The target is an endonuclease from Bacteroidaceae.

Target sequence: MSSEIWKPIKGYEGLYEVSSLGRIKSMPKKFIRNGAVTHFEEKILTPSDSHGYRSVVLTKNGIHKTHSVHRLVALAFIQNPNNYTQINHKDENKSNNRVENLEWCTHSYNMNYGTLQERKGKANGVPVYQYTKSGDFVKKYPSLKSAAVSNGFQSSPIQNCCCGRSKTSYGFIWKY

Starting minibinder sequence: MFPIDLFYNLMGSFELKNEEDVRRFASEFVRLAKAVGYSLEEAERIFERIMREHFIERYARFYDRIIELLRERFRQ

Co-folded model of the target and the binder:
């Protein structure tokens, strides 16, 4: 806990804070009725699951809205100079909302993240197969780099084809 | 301050794993309801309203038991 950092949640200043460990707390408050004052201490919220993501309900002036925990953490702690719209969990555990596990990203990156990690872990020594557009086998390369260098091509367009992001590249079908 | 905000915060802060948790929740819910001047009927309505607006699985699992405990604790 000594390393946990708390920041106000934008739009809920004085009402809620979010931590670097992915916790949400409601701030202390008072309720006054018939001259009597009741004090309510700060409370750590217990997130709910919503489609595999952790969520909380934040309230302000009688208005109650559901917020995703990972978005609250990222908005408070992670700069977004490229104005990305999504947030990836680096360990693929949507319950782990520690700031170091989160990154702003594109929709495409987020959708393909698990497959990308598998391919990165196997990139050296993973064969690449080249076919004509009609599906005839042309050549096997020992790696993506070898396929690119052997043909004088860039690796990224070939990788896009192998990953299924493109149907063809440089006039060929490429598959792992 | 709107009293419904306090009920949202209370329900948003409890773990409900077992009967002991449910009993503690019911006691805290009744204490809050009395502090804001609500009757048993108003307390039941606010709980039902929150569950209708923002379904919360851990509370749905113990729904009937919670209502039973609210009724018992208000009569005490």
């Amino acid at each position: 806990m000594s390393s946990e950092i708390w920041k106000p949640i934008k739009g809920y200043e004085g009402l809620y804070e979010v931590s670097s460990l992915g916790r949400i707390k409601s701030m202390p408050k008072k309720f006054i009725r018939n001259g009597a004052v009741t004090h309510f201490e700060e409370k750590i919220l217990t997130p709910s699951d919503s489609h595999g993501y952790r969520s909380v309900v934040l309230t302000k002036n009688g208005i109650h809205k559901t917020h995703s925990v990972h978005r609250l953490v990222a908005l408070a702690f992670i700069q977004n100079p490229n104005n990305y719209t999504q947030i990836n969990h680096k360990d693929e555990n949507k319950s782990n909302n520690r700031v170091e596990n989160l990154e702003w990203c594109t929709h495409s990156y987020n959708m393909n993240y698990g497959t990308l990690q598998e391919r990165k872990g196997k990139a050296n020594g993973v064969p690449v197969y080249q076919y004509t557009k009609s599906g005839d086998f042309v050549k096997k390369y020992p790696s993506l780099k070898s396929a690119a260098v052997s043909n004088g091509f860039q690796s990224s367009p070939i990788q896009n084809c192998c990953c299924g992001r493109s149907k063809t590249s440089y006039g060929f079908i490429w598959k792992y | 301050m709107f009293p419904i905000d306090l009920f949202y915060n209370l329900m948003g802060s409890f773990e409900l794993k077992n009967e002991e948790d449910v009993r503690r929740f019911a006691s805290e819910f009744v204490r809050l309801a009395k502090a804001v001047g609500y009757s048993l009927e108003e307390a039941e309505r606010i709980f039902e309203r929150i569950m209708r607006e923002h379904f919360i699985e851990r509370y749905a699992r113990f729904y009937d038991r919670i209502i039973e405990l609210l009724r018992e604790r208000f009569r005490q």

Every structure and effect on binding described here is a computed estimate, presumably reasonable but not measured.

The first design mutates binder isoleucine 4 to valine, serine 13 to aspartate and glutamate 15 to aspartate. In the parent, Ile4 rests on target His64, Ser13 meets target Lys43 and Thr46, and Glu15 also lies against Thr46. Predicted engagement of the target wanes sharply, and no reliable bound arrangement emerges. Disturbing two contacts around Thr46 may be responsible, though the mutations cannot be separated. The starting design remains the parent.

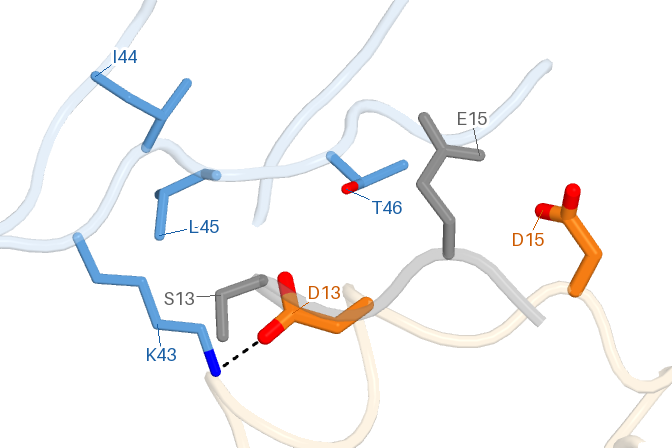
Serine 13 to aspartate and glutamate 15 to aspartate beside target Lys43 and Thr46, with old side chains gray, new ones orange and target residues blue. Throughout, dashed lines are the polar contacts of just the one model drawn; the description keeps to bonds found in a majority of the models.

The next design changes asparagine 9 to aspartate and glycine 12 to lysine. Binder Asn9 hydrogen-bonds to target Tyr16, while Gly12 bonds backbone to backbone with target Thr46. According to the structural model, the pair greatly decreases binding. The binder's placement becomes uncertain, perhaps because a close backbone approach that suits glycine leaves little room for lysine.

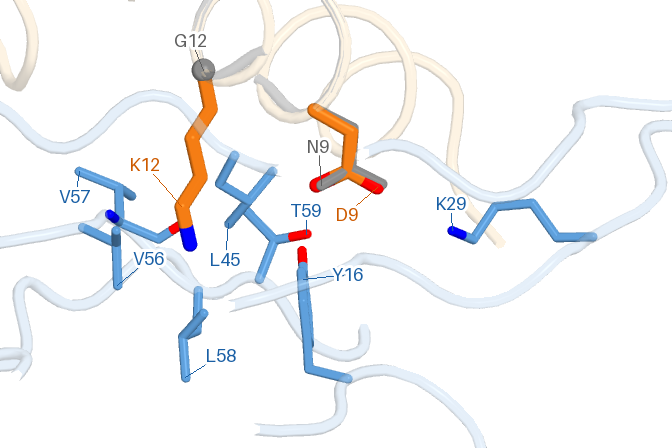
Asparagine 9 to aspartate and glycine 12 to lysine, overlaid on the parent's pose near target Tyr16, Leu45 and Val57.

Asparagine 9 to histidine comes with glutamate 15 to alanine, altering the residues that touch target Tyr16 and Thr46, respectively. The predicted consequence for complex formation is a gain, and this design becomes the parent. His9 leaves Tyr16, hydrogen-bonds to target Ser26 and the Glu41 backbone, and nestles against target Lys29, Glu42 and Lys43. Binder Asp5 also gains a hydrogen bond to target Thr59. Since Ala15 only grazes Thr46, the polar histidine ring is the likelier contributor, although neither mutation is tested alone.

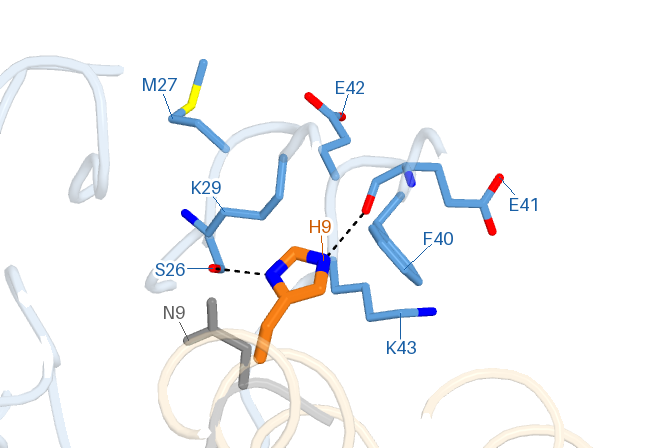
Asparagine 9 to histidine among target Ser26, Lys29, Glu41, Glu42 and Lys43.

Leucine 6 to phenylalanine is paired with alanine 15 to leucine. Binder Leu6 sits against target Lys29, Phe31 and Phe40, whereas Ala15 is peripheral. With these mutations in place, the binder is expected to bind much more loosely. Phe6 keeps those neighbors and adds target Lys30, but binder Met1, Asp5 and His9 each lose an interaction. The larger ring may push the first helix out of position.

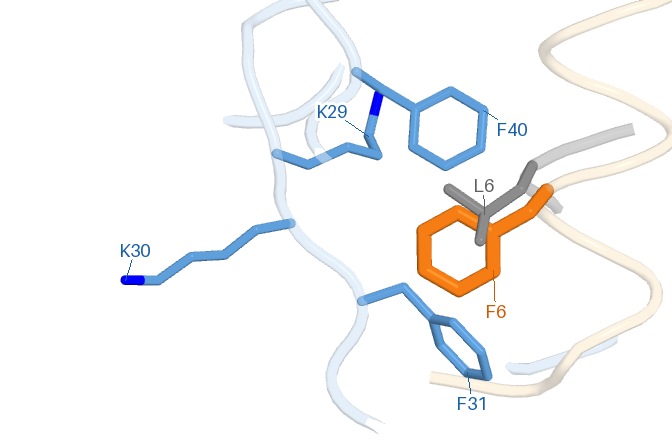
Leucine 6 to phenylalanine beside target Lys29, Lys30, Phe31 and Phe40.

Another design combines histidine 9 to leucine, phenylalanine 14 to methionine and alanine 15 to glycine. His9 bonds to target Ser26 and Glu41, while the other two skim target Thr46. Modelled engagement falls steeply, leaving no dependable picture of the complex. Leucine cannot make histidine's side-chain hydrogen bonds, and glycine may loosen the loop.

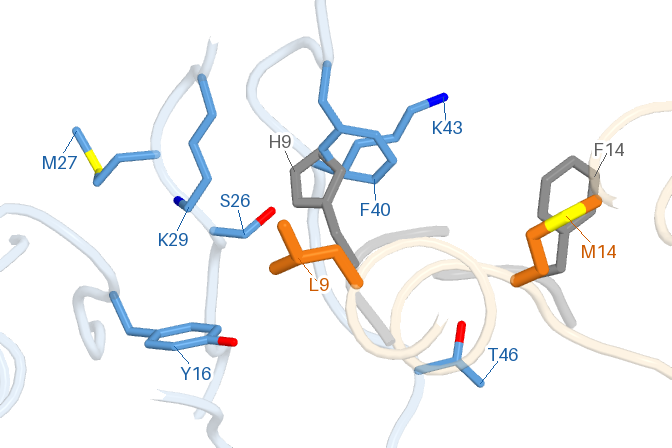
Histidine 9 to leucine and phenylalanine 14 to methionine near target Ser26, Lys43 and Thr46.

Leucine 6 to phenylalanine now accompanies lysine 34 to methionine and valine 36 to leucine. Binder Leu6 and Val36 share target Phe31, and Lys34 brushes target Arg33. The model indicates a large decrease in binding. Phe6 and Leu36 retain their partners and His9 reaches target Tyr16, but the bond from Asp5 to target Thr59 disappears again. That repeated loss suggests that extra bulk at position 6 shifts the helix.

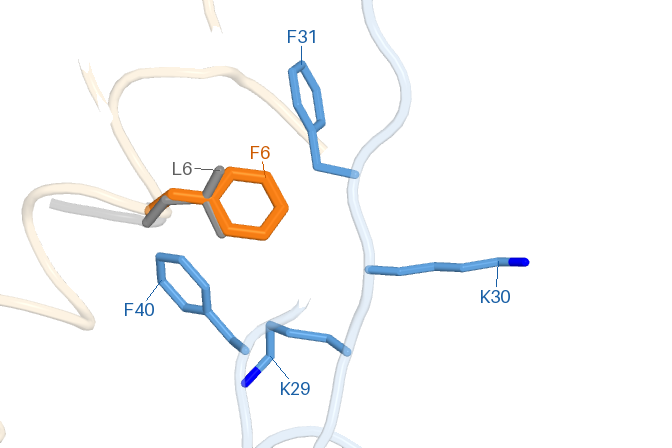
Leucine 6 to phenylalanine with target Lys29, Phe31 and Phe40.

Next come methionine 1 to glutamate, aspartate 5 to serine and glutamate 53 to serine. Met1 lies on target Lys29 and Phe31, Asp5 bonds to target Thr59 and the backbone of Asn61 and Gly62, and Glu53 bonds to target His64. For complex formation, the computed result is a large loss, with no clear docking position. Serine may be too short to bridge the target loop as Asp5 does.

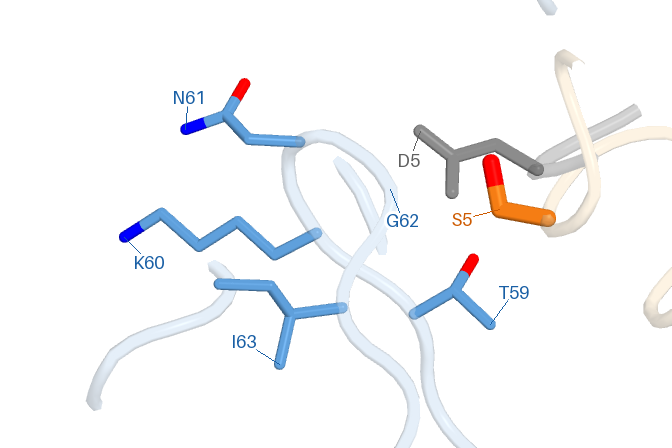
Aspartate 5 to serine, overlaid on the parent's pose beside target Thr59, Asn61 and Gly62.

Isoleucine 4 to tyrosine and alanine 15 to glutamine alter a contact with target Gly62 and a faint one with target Thr46. Once both are introduced, the binder is predicted to hold far more loosely. Its new contacts cannot be assigned, but a tyrosine ring could crowd the loop around Gly62.

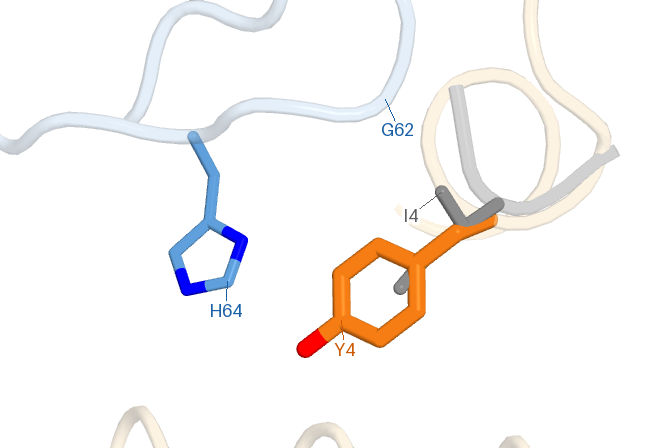
Isoleucine 4 to tyrosine, superimposed on the parent's pose near target Gly62 and His64.

The following design mutates leucine 10 to valine, histidine 54 to alanine and arginine 73 to lysine. Leu10 grazes target Lys43, His54 rests on target Val57 and His64 and bonds to Thr66, and Arg73 has no consistent partner. Predicted engagement intensifies, so all three mutations pass into the new parent. Ala54 scarcely reaches Val57 and binder Glu53 loses its bond to His64, but binder Glu28 gains a salt bridge with target Lys43. Smaller side chains may let the binder settle into this charge pairing, though no single mutation can be credited.

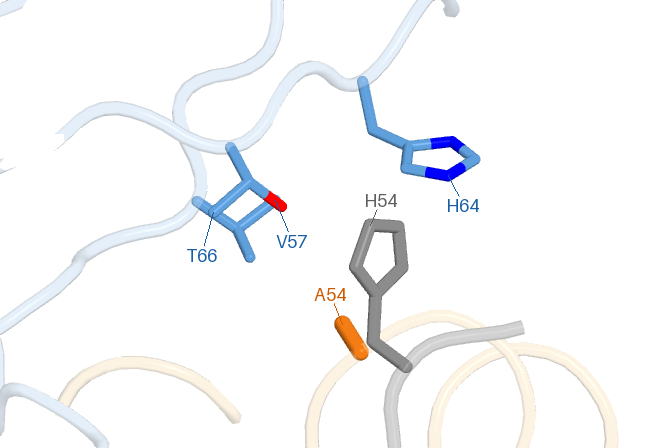
Histidine 54 to alanine beside target Val57, His64 and Thr66.

Histidine 9 to tryptophan joins valine 36 to glutamate and arginine 58 to leucine. His9 occupies the site around target Ser26, Val36 touches target Phe31, and Arg58 bonds to target Ser48 and the Thr46 backbone. According to the model, binding decreases drastically, and the complex is poorly defined. Plausible causes include crowding at position 9, a charge beside an aromatic ring and the removal of arginine's hydrogen bonds.

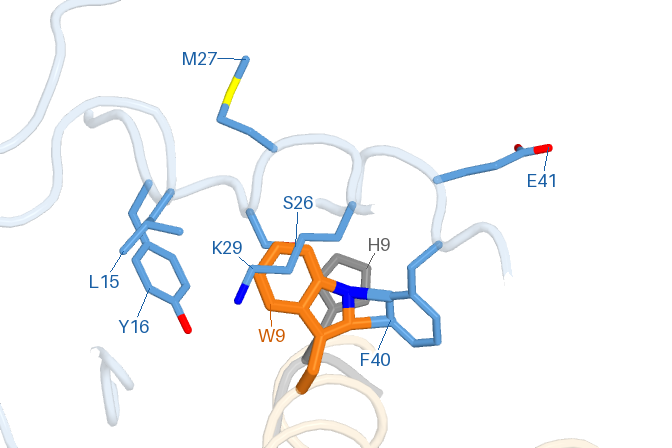
Histidine 9 to tryptophan among target Tyr16, Ser26, Lys29 and Glu41.

Phenylalanine 2 to tryptophan and histidine 9 to arginine enlarge one residue lying on target Asn61 and Gly62 and another bonded to target Ser26. The predicted effect on complex formation is a heavy loss. No trustworthy arrangement is found, possibly because arginine brings positive charge close to target Lys29 and Lys43.

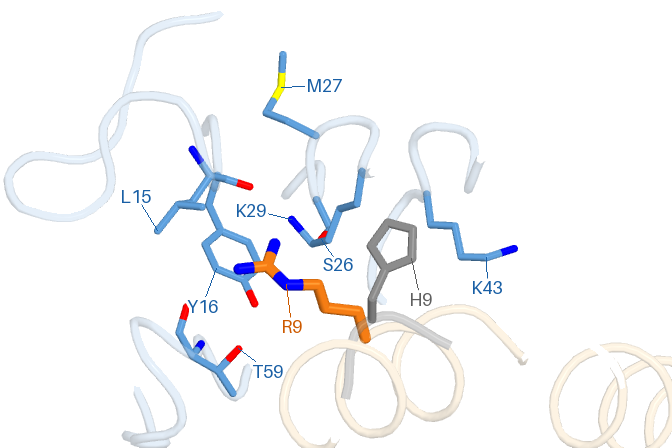
Histidine 9 to arginine, overlaid on the parent's pose near target Ser26, Lys29 and Lys43.

Histidine 9 to asparagine restores the starting residue at the site around target Ser26, while lysine 34 to glutamate changes a marginal contact with target Arg33. Carrying both, the binder is expected to bind more loosely. Asn9 bonds to target Tyr16 and touches Ser26, but lacks histidine's other contacts, and Glu34 finds no regular partner. This supports an advantage for histidine over asparagine, although the charge reversal may contribute.

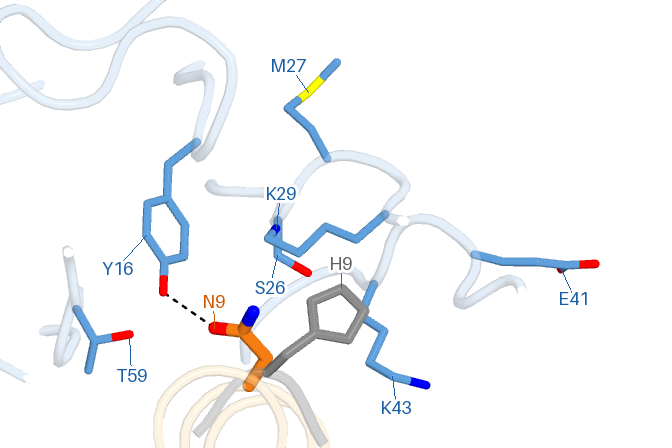
Histidine 9 to asparagine beside target Tyr16, Ser26 and Glu41.

Methionine 1 to tryptophan arrives with aspartate 5 to asparagine and glycine 37 to glutamate. In the parent, Met1 lies on target Lys29, Asp5 bonds to target Thr59 and the Gly62 backbone, and Gly37 just reaches target Arg33. Computed engagement wanes severely, and the binder cannot be placed with any certainty. Asparagine matches aspartate in size, so the target loop may need a charged hydrogen-bond acceptor, though either of the other, bulkier substitutions could also be responsible.

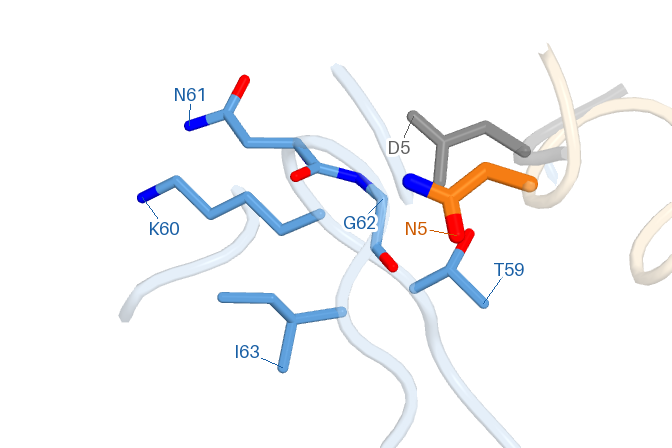
Aspartate 5 to asparagine, overlaid on the parent's pose beside target Thr59, Asn61 and Gly62.

Histidine 9 to aspartate is combined with alanine 15 to glutamate and alanine 54 to histidine. His9 bonds to target Ser26 and Glu41, and the alanines lightly touch target Thr46 and Val57. According to the model, binding is about unchanged, and the parent is kept. Asp9 bonds to target Tyr16 and Ser26 and forms a salt bridge with Lys29, while His54 regains target Val57 and His64. These gains may be offset as binder Asp5 loses its bond to target Thr59 and binder Glu28 approaches the like-charged target Glu41. Aspartate thus seems acceptable at position 9, which points to glycine 12 to lysine as the problem in the second design.

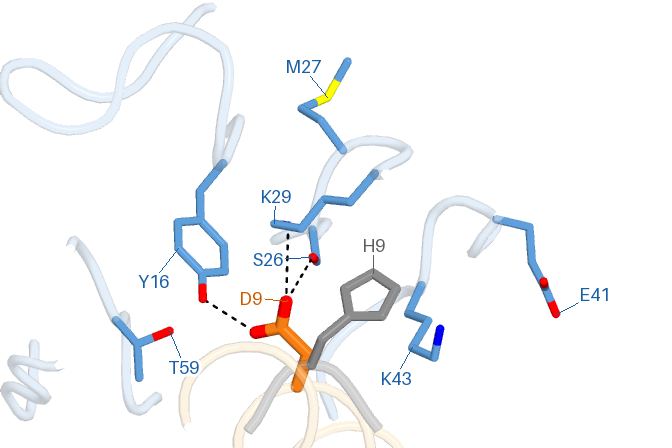
Histidine 9 to aspartate among target Tyr16, Ser26 and Lys29.

Aspartate 5 to glutamine and histidine 9 to tyrosine change the residues bonded to target Thr59 and Ser26, respectively. The modelled consequence for complex formation is a large loss, with no settled arrangement to inspect. Both replacements can form hydrogen bonds, but their extra length may put the polar groups out of register with their partners.

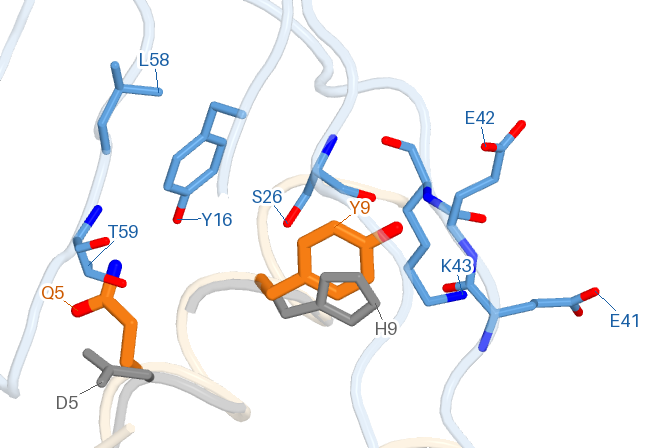
Histidine 9 to tyrosine and aspartate 5 to glutamine, superimposed on the parent's pose near target Ser26, Glu41 and Thr59.

Histidine 9 to proline accompanies alanine 15 to aspartate and arginine 31 to phenylalanine. His9 bonds to target Ser26 and Glu41, Ala15 skims target Thr46, and Arg31 bonds to the backbone of target His39 while resting on Phe40. With all three in place, the binder is predicted to bind far more loosely. Asp15 gains a bond to Thr46, but Pro9 merely touches Ser26, and binder Phe31 hardly reaches target Thr38 and Phe40. The lost hydrogen bonds probably outweigh the new one, and proline may also distort the first helix.

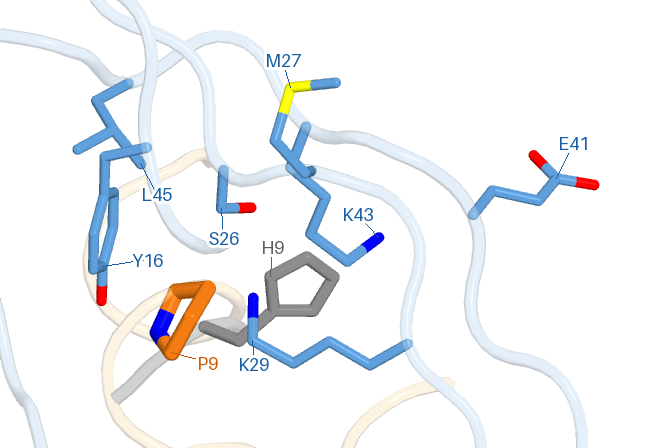
Histidine 9 to proline near target Tyr16, Ser26 and Glu41.

Alanine 15 to glycine is paired with phenylalanine 55 to methionine. Ala15 grazes target Thr46, and Phe55 lies against target Val57. Predicted engagement wanes. Gly15 keeps the faint contact, but Met55 has no consistent partner, and binder Glu28 draws near the negatively charged target Glu41. Losing the ring against Val57 is a plausible cause, although a more flexible loop may contribute.

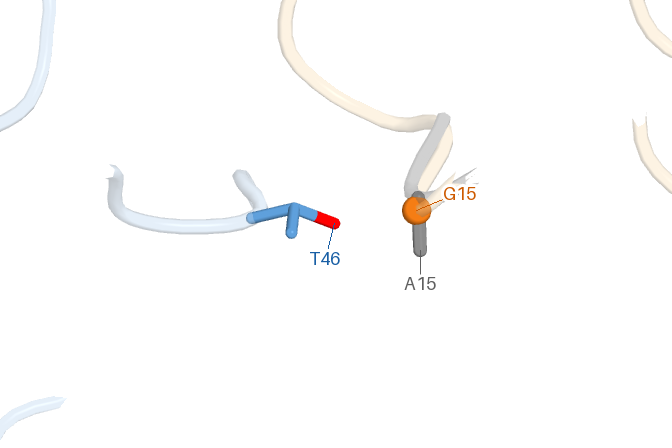
Alanine 15 to glycine beside target Thr46.

Isoleucine 4 to serine comes with glutamate 28 to threonine. Ile4 rests on target Gly62, and Glu28 forms the salt bridge with target Lys43. In the structural model, binding decreases greatly and the new contacts remain unresolved. Giving up a nonpolar contact and a charge pair together may explain the drop.

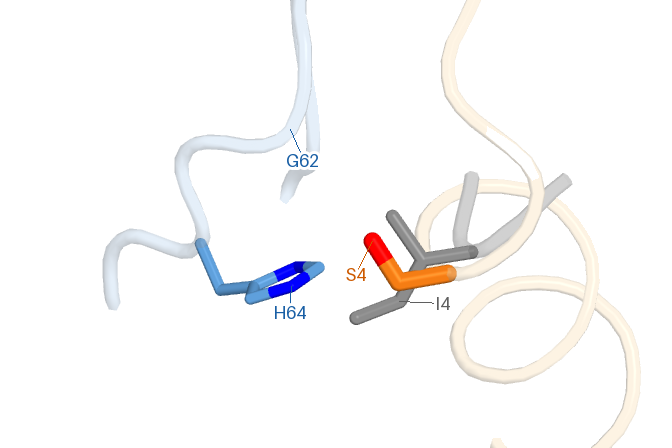
Isoleucine 4 to serine near target Gly62 and His64.

The best design overall is the ninth, which is predicted to bind far better than the start and has a confidently modelled interface. It carries asparagine 9 to histidine, leucine 10 to valine, glutamate 15 to alanine, histidine 54 to alanine and arginine 73 to lysine.

Final sequence: MFPIDLFYHVMGSFALKNEEDVRRFASEFVRLAKAVGYSLEEAERIFERIMREAFIERYARFYDRIIELLREKFRQ

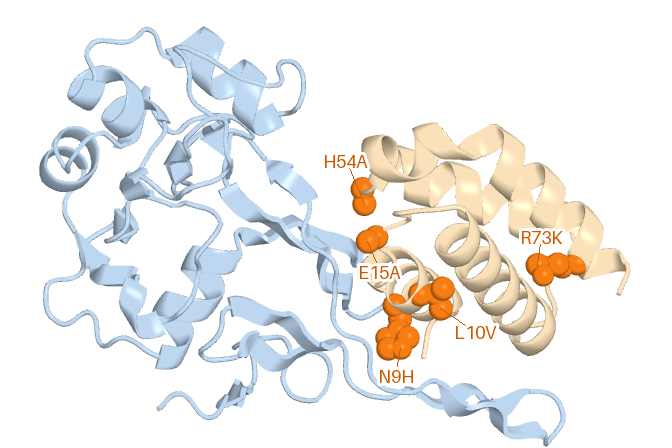
The whole final complex, with the target pale blue, the binder pale orange and the side chains that differ from the start as orange spheres.

The predictions favor a binder whose first helix carries most of the interface. They favor isoleucine at position 4 and aspartate at 5 against the target's Thr59 to Gly62 stretch, and leucine at 6 against target Phe31 and Phe40. Position 9 suits a compact hydrogen-bonding side chain facing target Ser26, either histidine or possibly aspartate. Binder Tyr8, never varied, lies on target Val57, Thr59 and His64, while binder Gly12 and Ser13 hold target Thr46 through their backbones.

Beyond that helix, the favored design places an acid at 28 opposite target Lys43, arginines at 31 and 58 that bond to the target backbone, and nonpolar side chains at 32, 36 and 55. Alanine suffices at 15 and 54. Because mutations always come in groups, the cautions are inferences, but the predictions argue against a ring at 6, a bulky residue at 12, any tested replacement for Ile4 or Asp5, and leucine, proline, arginine or a large aromatic at 9.